A single tyrosine stands in a loop at the edge of this binding site, beside a helix that mixes hydrophobic and acidic side chains. The site belongs to a carrier domain-containing protein from Haloarculaceae, and the binder is a helical miniprotein of 82 residues.

Target sequence: MQSTAADQIESIISNRLHVEESGFDDETVITGEKLDAESLDIVEIAEAIDGELGVYLTVDDIEEMQTVGDLKSFVASELEGN

Starting binder: NNISSEEAEEVFDAVEEILKRYARNNPRYYAVFRRIIEQGRESGDVRYTLLRIRRRIEILGRDEPEEYEDILEEIDAAIAAQ

This is the structural model for those sequences.
Amino acid sequence: MQSTAADQIESIISNRLHVEESGFDDETVITGEKLDAESLDIVEIAEAIDGELGVYLTVDDIEEMQTVGDLKSFVASELEGN
Amino acid sequence: NNISSEEAEEVFDAVEEILKRYARNNPRYYAVFRRIIEQGRESGDVRYTLLRIRRRIEILGRDEPEEYEDILEEIDAAIAAQ
């Protein structure tokens, strides 16, 4: 498997929000018009990230994020920091 | 403190009933929390599981805190009893 954490996050977003990966990029706002994530979607995404990547997102972490790129950067930082 | 398997199951049963009442109009919501409880029943770690449930309710209520206030009181009471 050649998936990176960033690739896995894109797949998680695509699957939970029902938007093709070509329909968003790192600058796309997660709660914006393209992705339109609501709170339950964010819970599902957070649970999937925990299960697949072992990074546990809290509400405080989420409050600091706006875009897909913010989410990727946070997760990458957590994986590097152990 | 450690509790018996029977006591742990009673807590999980009680919390699951709380979540079922709250989620009666939102089957996705129940499915997420049911999975968290199932993981808790397998691990036997009641307090950790209750904290996981609480943390996800925090995400759900970030924009509507008053809607989730009663369920958080019930979950917090369960955590405090552990």
């Amino acid at each position: 498997m050649q998936s990176t954490a960033a690739d896995q996050i894109e797949s998680i977003i695509s699957n939970r929000l029902h938007v093709e990966e070509s329909g968003f990029d790192d600058e796309t706002v997660i709660t914006g018009e393209k992705l339109d994530a609501e709170s339950l979607d964010i819970v599902e995404i957070a649970e999937a990230i925990d299960g697949e990547l072992g990074v546990y997102l809290t509400v405080d972490d989420i409050e600091e994020m706006q875009t897909v790129g913010d989410l990727k950067s946070f997760v990458a930082s957590e994986l590097e920091g152990n | 403190n450690n509790i018996s398997s029977e006591e742990a199951e009673e807590v999980f049963d009680a919390v699951e009933e709380i979540l079922k009442r709250y989620a009666r109009n939102n089957p996705r919501y129940y499915a997420v929390f049911r999975r968290i409880i199932e993981q808790g029943r397998e691990s036997g770690d009641v307090r950790y599981t209750l904290l996981r449930i609480r943390r996800r309710i925090e995400i759900l209520g970030r924009d509507e805190p008053e809607e989730y206030e009663d369920i958080l009181e019930e979950i917090d009471a369960a955590i405090a009893a552990q």

Nothing here is measured in a lab: every structure is computed, and every effect is judged from the predicted interface. Mutations are always in the binder, and each candidate is compared with the parent, the best design so far.

## Positions 32, 35 and 55

What does V32→L/R35→F/R55→E do, given that V32 rests on target E44, R35 pairs with target E47 and R55 lies against target Y56?

The candidate is expected to be a weaker binder. L32 meets target V43 and E47, F35 lies on E47, and E55 hydrogen-bonds to target Y56 and the V59 backbone. Losing a salt bridge and adding negative charge may suit this acidic surface poorly.

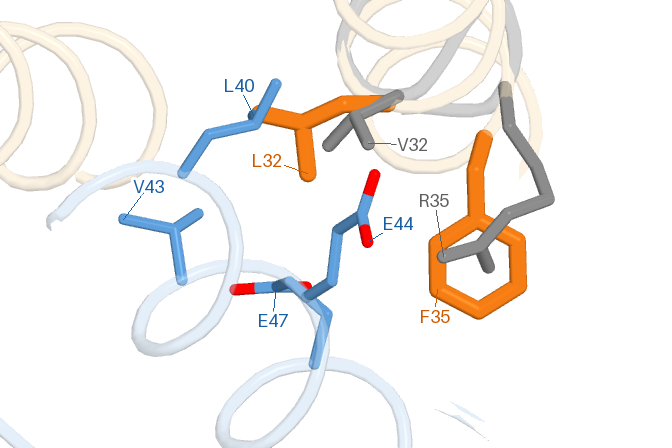
V32→L and R35→F near target L40, V43, E44 and E47, with old side chains gray, new ones orange and target residues blue. Here and below, any dashes link polar atoms that lie close in one sampled model; the text counts only contacts that most of the models share.

## Positions 59, 60 and 62

Binder I59 touches target I42, V43, V59 and I62, L60 covers target S39, L40 and V43, and R62 hydrogen-bonds to S39. How does I59→M/L60→M/R62→L fare?

A much weaker binder is expected, with no reliable placement on the target. Flexible methionines may fit the hydrophobic patch less well than branched side chains, though the mutations cannot be judged separately.

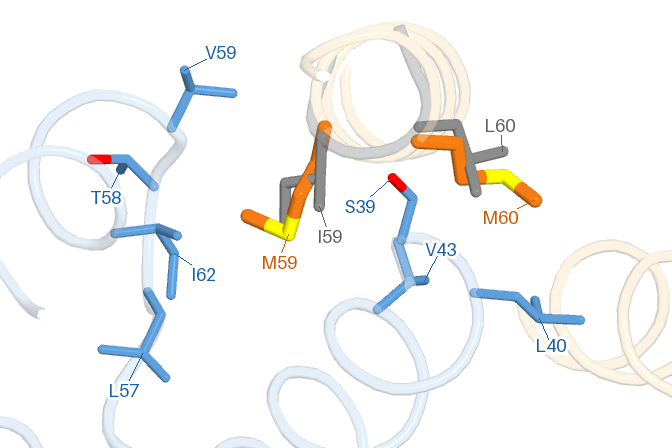
I59→M and L60→M beside target S39, L40, V43, V59 and I62.

## Positions 32, 52 and 55

What about V32→A/R52→S/R55→Q, where V32 touches target E44, R52 forms salt bridges with target E47 and D50, and R55 meets target Y56?

This is expected to be a far weaker binder, and its pose is uncertain. Removing positive charge opposite the target's acids is a plausible cause.

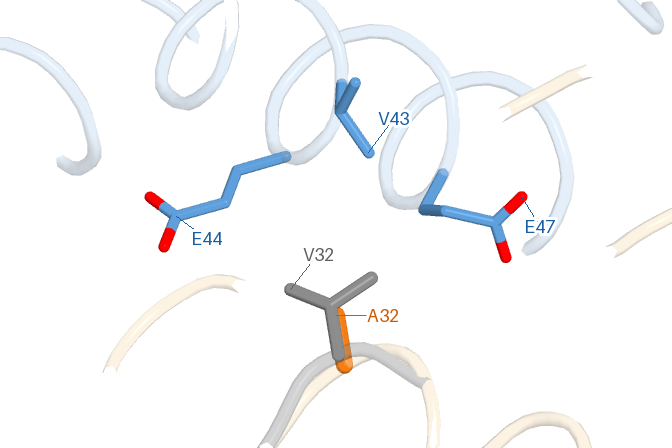
V32→A laid onto the parent's pose, near target V43, E44 and E47.

## Positions 32, 55 and 58

Binder V32, R55 and E58 lie against target E44, Y56 and V59, respectively. What follows from V32→Y/R55→N/E58→L?

Predicted binding is much weaker. Y32 spreads over target L40, V43, E44 and E47, N55 hydrogen-bonds to target Y56 and the L57 backbone, and L58 keeps target V59. Binder I36 loses target E47, perhaps displaced by the ring, but the contacts hardly explain so large a drop.

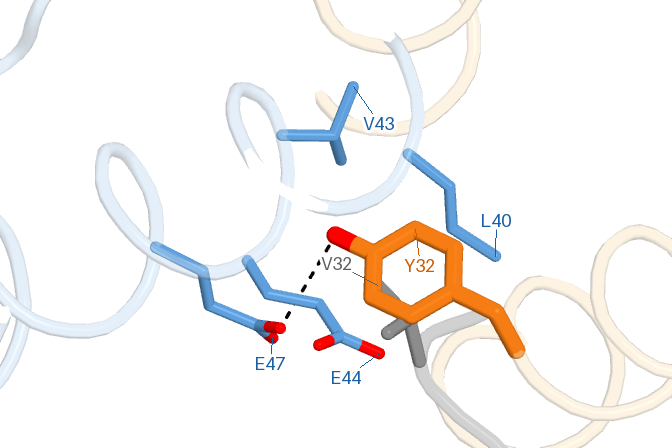
V32→Y among target L40, V43, E44 and E47.

## Position 60

What happens with L60→F alone, replacing the leucine that covers target S39, L40 and V43?

The candidate is expected to be a much weaker binder and has no dependable pose. Phenylalanine is also hydrophobic, so the likely problem is fitting its ring into this parent's arrangement.

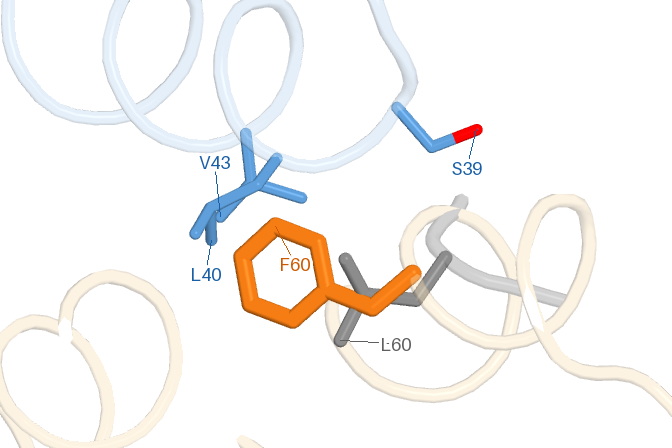
L60→F laid onto the parent's pose, by target S39, L40 and V43.

## Positions 55, 56 and 60

Binder R55 touches target Y56 and L60 the hydrophobic patch, while R56 contacts target V43, pairs with E47 and hydrogen-bonds to the L57 backbone. How does R55→W/R56→L/L60→F compare?

Again a far weaker binder is expected, without a trustworthy pose. L60→F suffices for that in this parent, so little is learned about the other mutations.

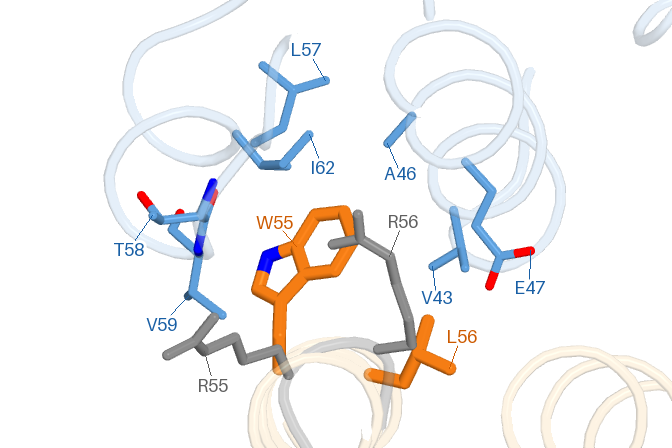
R56→L and R55→W near target V43, A46, E47, L57 and V59.

## Position 36

Binder I36 leans on target E47. What does I36→M change?

It is expected to make a much weaker binder. M36 still touches target E47, so the contacts leave this unexplained.

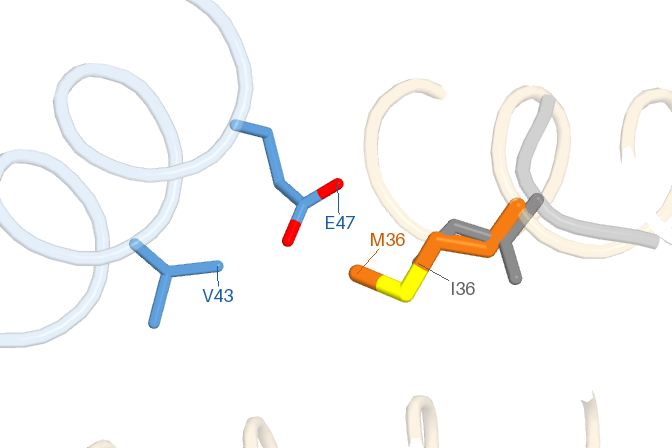
I36→M next to target V43 and E47.

## Position 26

What is the effect of N26→A, at a loop residue that only grazes target L40?

The prediction is a far weaker binder with no settled position. So light a contact hardly accounts for that, and the asparagine may instead help shape the binder's loop.

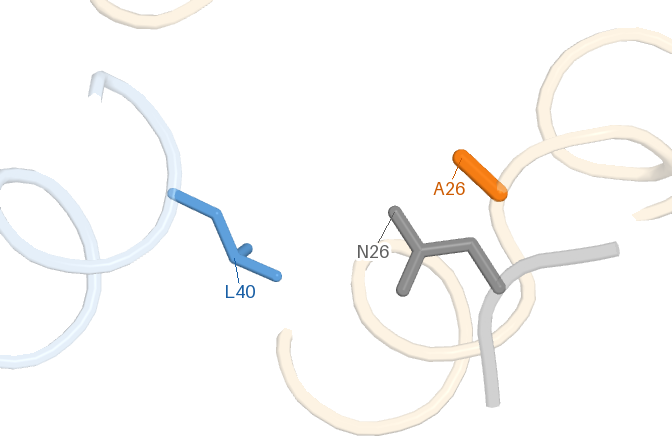
N26→A near target L40.

## Position 48

Binder Y48, in the third helix, has no steady contact with the target. What comes of Y48→H?

This candidate is expected to be a stronger binder and becomes the parent. H48 makes no steady contact either, so the interface offers no direct explanation.

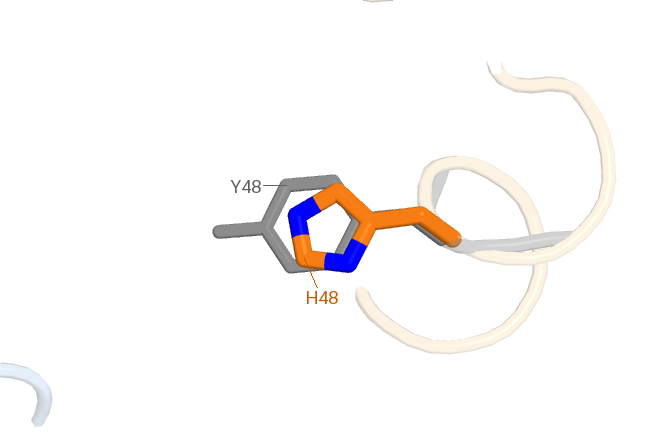
Y48→H, with no target residue close enough to be drawn.

## Positions 14, 60 and 62

How does A14→V/L60→F/R62→K do, when A14 lacks steady target contact, L60 covers the hydrophobic patch and R62 touches target S39 and V59?

A much weaker binder is expected, and no convincing pose emerges. L60→F is the natural suspect after its earlier showing, though it is not isolated here.

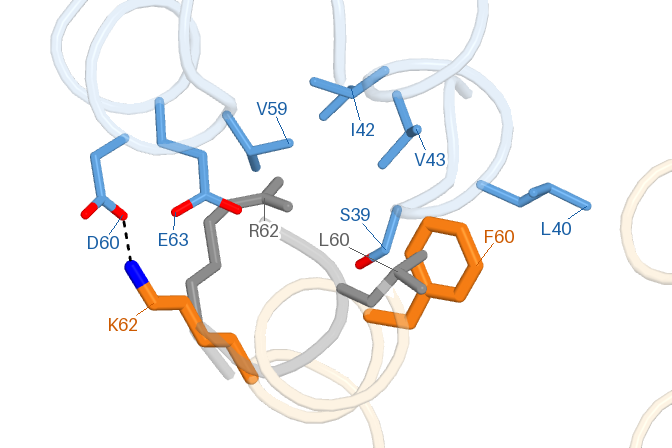
R62→K and L60→F near target S39, L40, V43, V59 and E63.

## Position 71

What about I71→V, at a fourth-helix residue with no lasting target contact?

The candidate is expected to be a comparable binder, and the parent stays. V71 also stays off the target, and losing a methyl group there seems harmless.

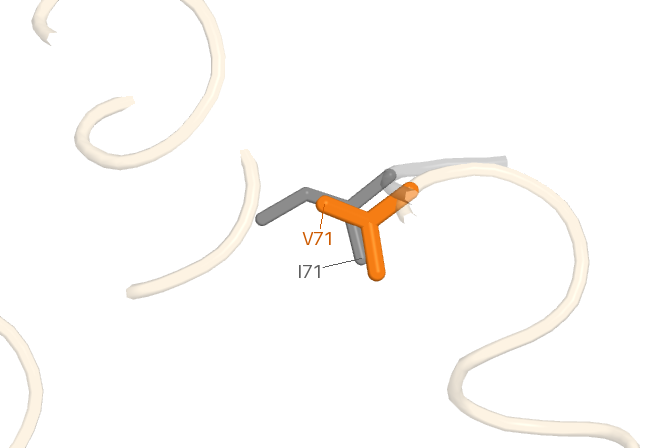
I71→V, with no target residue near enough to be drawn.

## Position 28

Binder R28 lies on target L40 and forms salt bridges with D41 and E44. What does R28→S do?

It yields what is expected to be a far weaker binder, whose placement is unclear. Serine has neither the reach nor the charge of arginine, which probably helps anchor this parent.

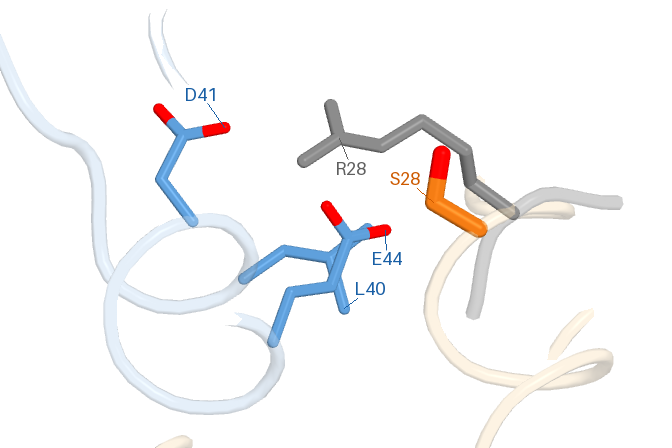
R28→S laid onto the parent's pose, near target L40, D41 and E44.

## Positions 24, 56 and 62

Binder R24 has no steady target contact, R56 engages target V43, E47, Y56 and the L57 backbone, and R62 meets target S39 and V59. What results from R24→P/R56→A/R62→K?

A stronger binder is expected, and it becomes the parent. A56 touches only target V43, P24 and K62 make no steady contact, and the pose shifts. Binder R28 gives up its salt bridges, V32 moves to target L40, R35 pairs with target E44 and H48 hydrogen-bonds to target D50. Binder R55 now holds target E47 and the L57 backbone, as R56 did. The small alanine may let the helix settle differently, but no single mutation can be credited.

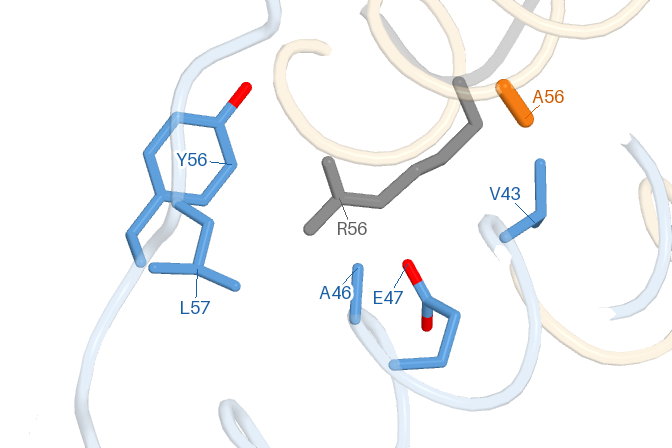
R56→A near target V43, A46, E47, Y56 and L57.

## Positions 56, 59 and 60

Binder A56, I59 and L60 all touch target V43, with I59 also reaching target I42 and L60 target L40. How does A56→F/I59→V/L60→N fare?

It is expected to be a much weaker binder and cannot be placed with confidence. Crowding at 56, lost reach at 59 and a polar group at 60 could each disturb the hydrophobic packing.

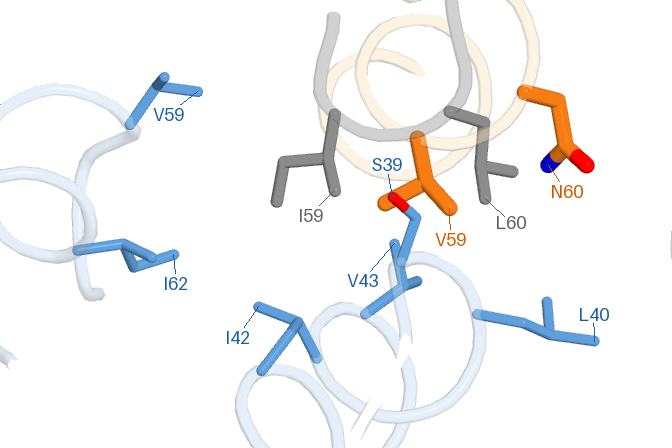
I59→V and L60→N laid onto the parent's pose, by target S39, L40, I42 and V43.

## Position 60 in the current parent

Binder L60 still covers target S39, L40 and V43. What does L60→F do now?

An about equally strong binder is expected, so the parent keeps leucine. F60 makes the same contacts, while binder V32 loses target L40. The shifted pose apparently accommodates a ring that the earlier one did not.

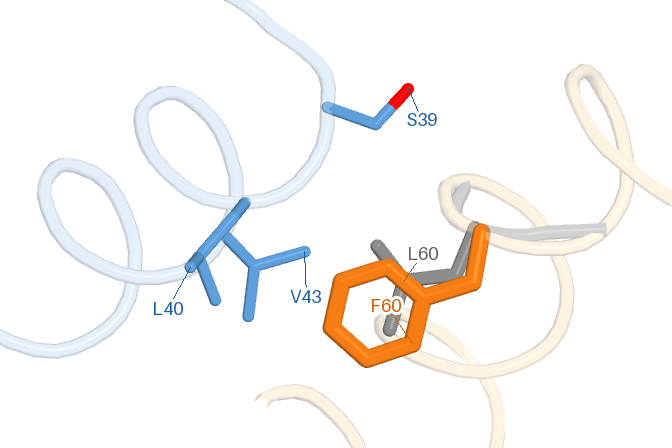
L60→F against target S39, L40 and V43.

## Positions 36, 52 and 58

What follows from I36→V/R52→E/E58→G, where I36 touches target E47, R52 pairs with target E47 and D50, and E58 rests on target V59?

The candidate is expected to be a far weaker binder. V36 and G58 only brush their partners, E52 sits near the like charge of target D50, and binder H48 loses its packing on target D50 and Y56. Repulsion probably contributes, and new salt bridges elsewhere do not make up for the losses.

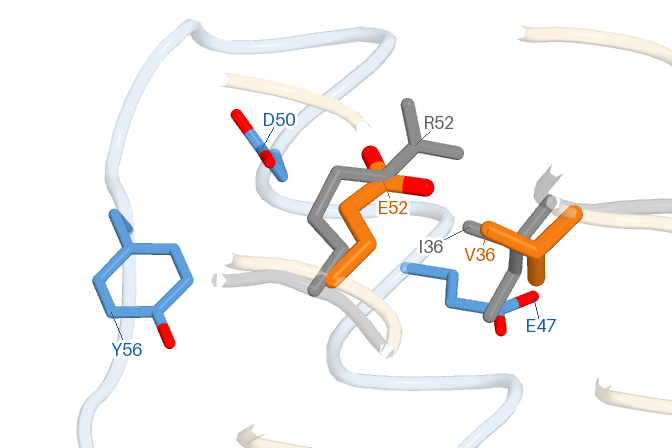
R52→E and I36→V near target E47, D50 and Y56.

## Position 52

And R52→Y alone, replacing the arginine that bridges target E47 and D50?

A much weaker binder is expected. Y52 hydrogen-bonds to target D50 and lies against Y56, but the salt bridges are gone and binder H48 loses both of those partners. This spot seems to need positive charge, and the ring may also crowd out the histidine.

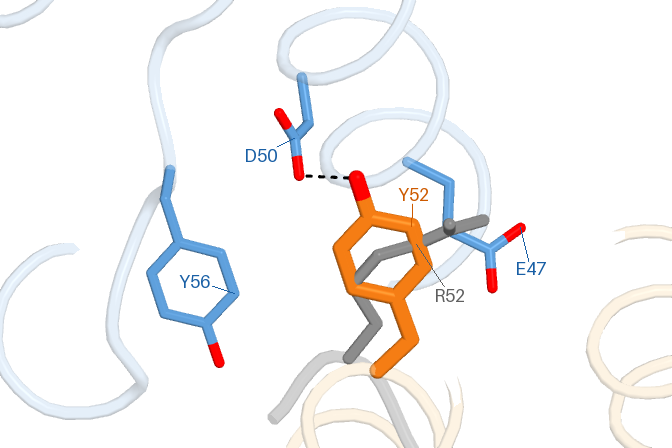
R52→Y among target E47, D50 and Y56.

## What the predictions favor

The best design carries R24→P/Y48→H/R56→A/R62→K. It has a confidently modelled interface and is expected to be a far stronger binder than the start.

Its sequence: NNISSEEAEEVFDAVEEILKRYAPNNPRYYAVFRRIIEQGRESGDVRHTLLRIRRAIEILGKDEPEEYEDILEEIDAAIAAQ

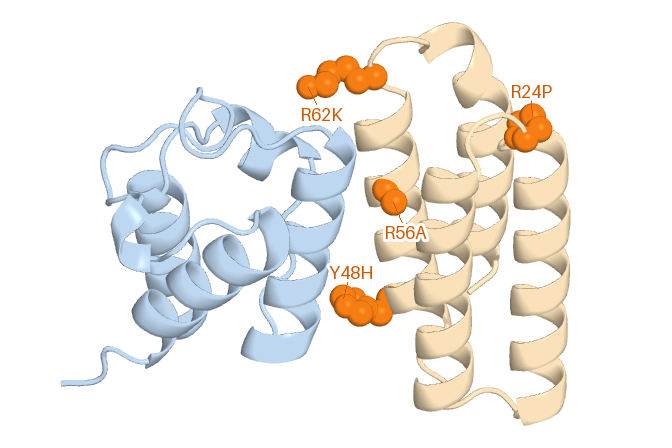
The whole final complex, with the target pale blue, the binder pale orange and side chains that differ from the start as orange spheres.

The predictions favor hydrophobic packing around target L40, I42 and V43, supplied by binder I59 and L60 beside a small A56, with R28 and V32 also on L40. They favor arginines opposite the target's acids: R35 at E44, R55 at E47 and especially R52 between E47 and D50. Binder H48, L51 and R55 surround target Y56, while binder I36 rests on target E47 and binder E58 on target V59.

They argue against acidic or neutral replacements at binder position 52, methionine at 36, and shortening N26 or R28. Phenylalanine at 60 is tolerated only in the shifted pose and brings no predicted gain, so a mutation is best judged in the parent that will carry it.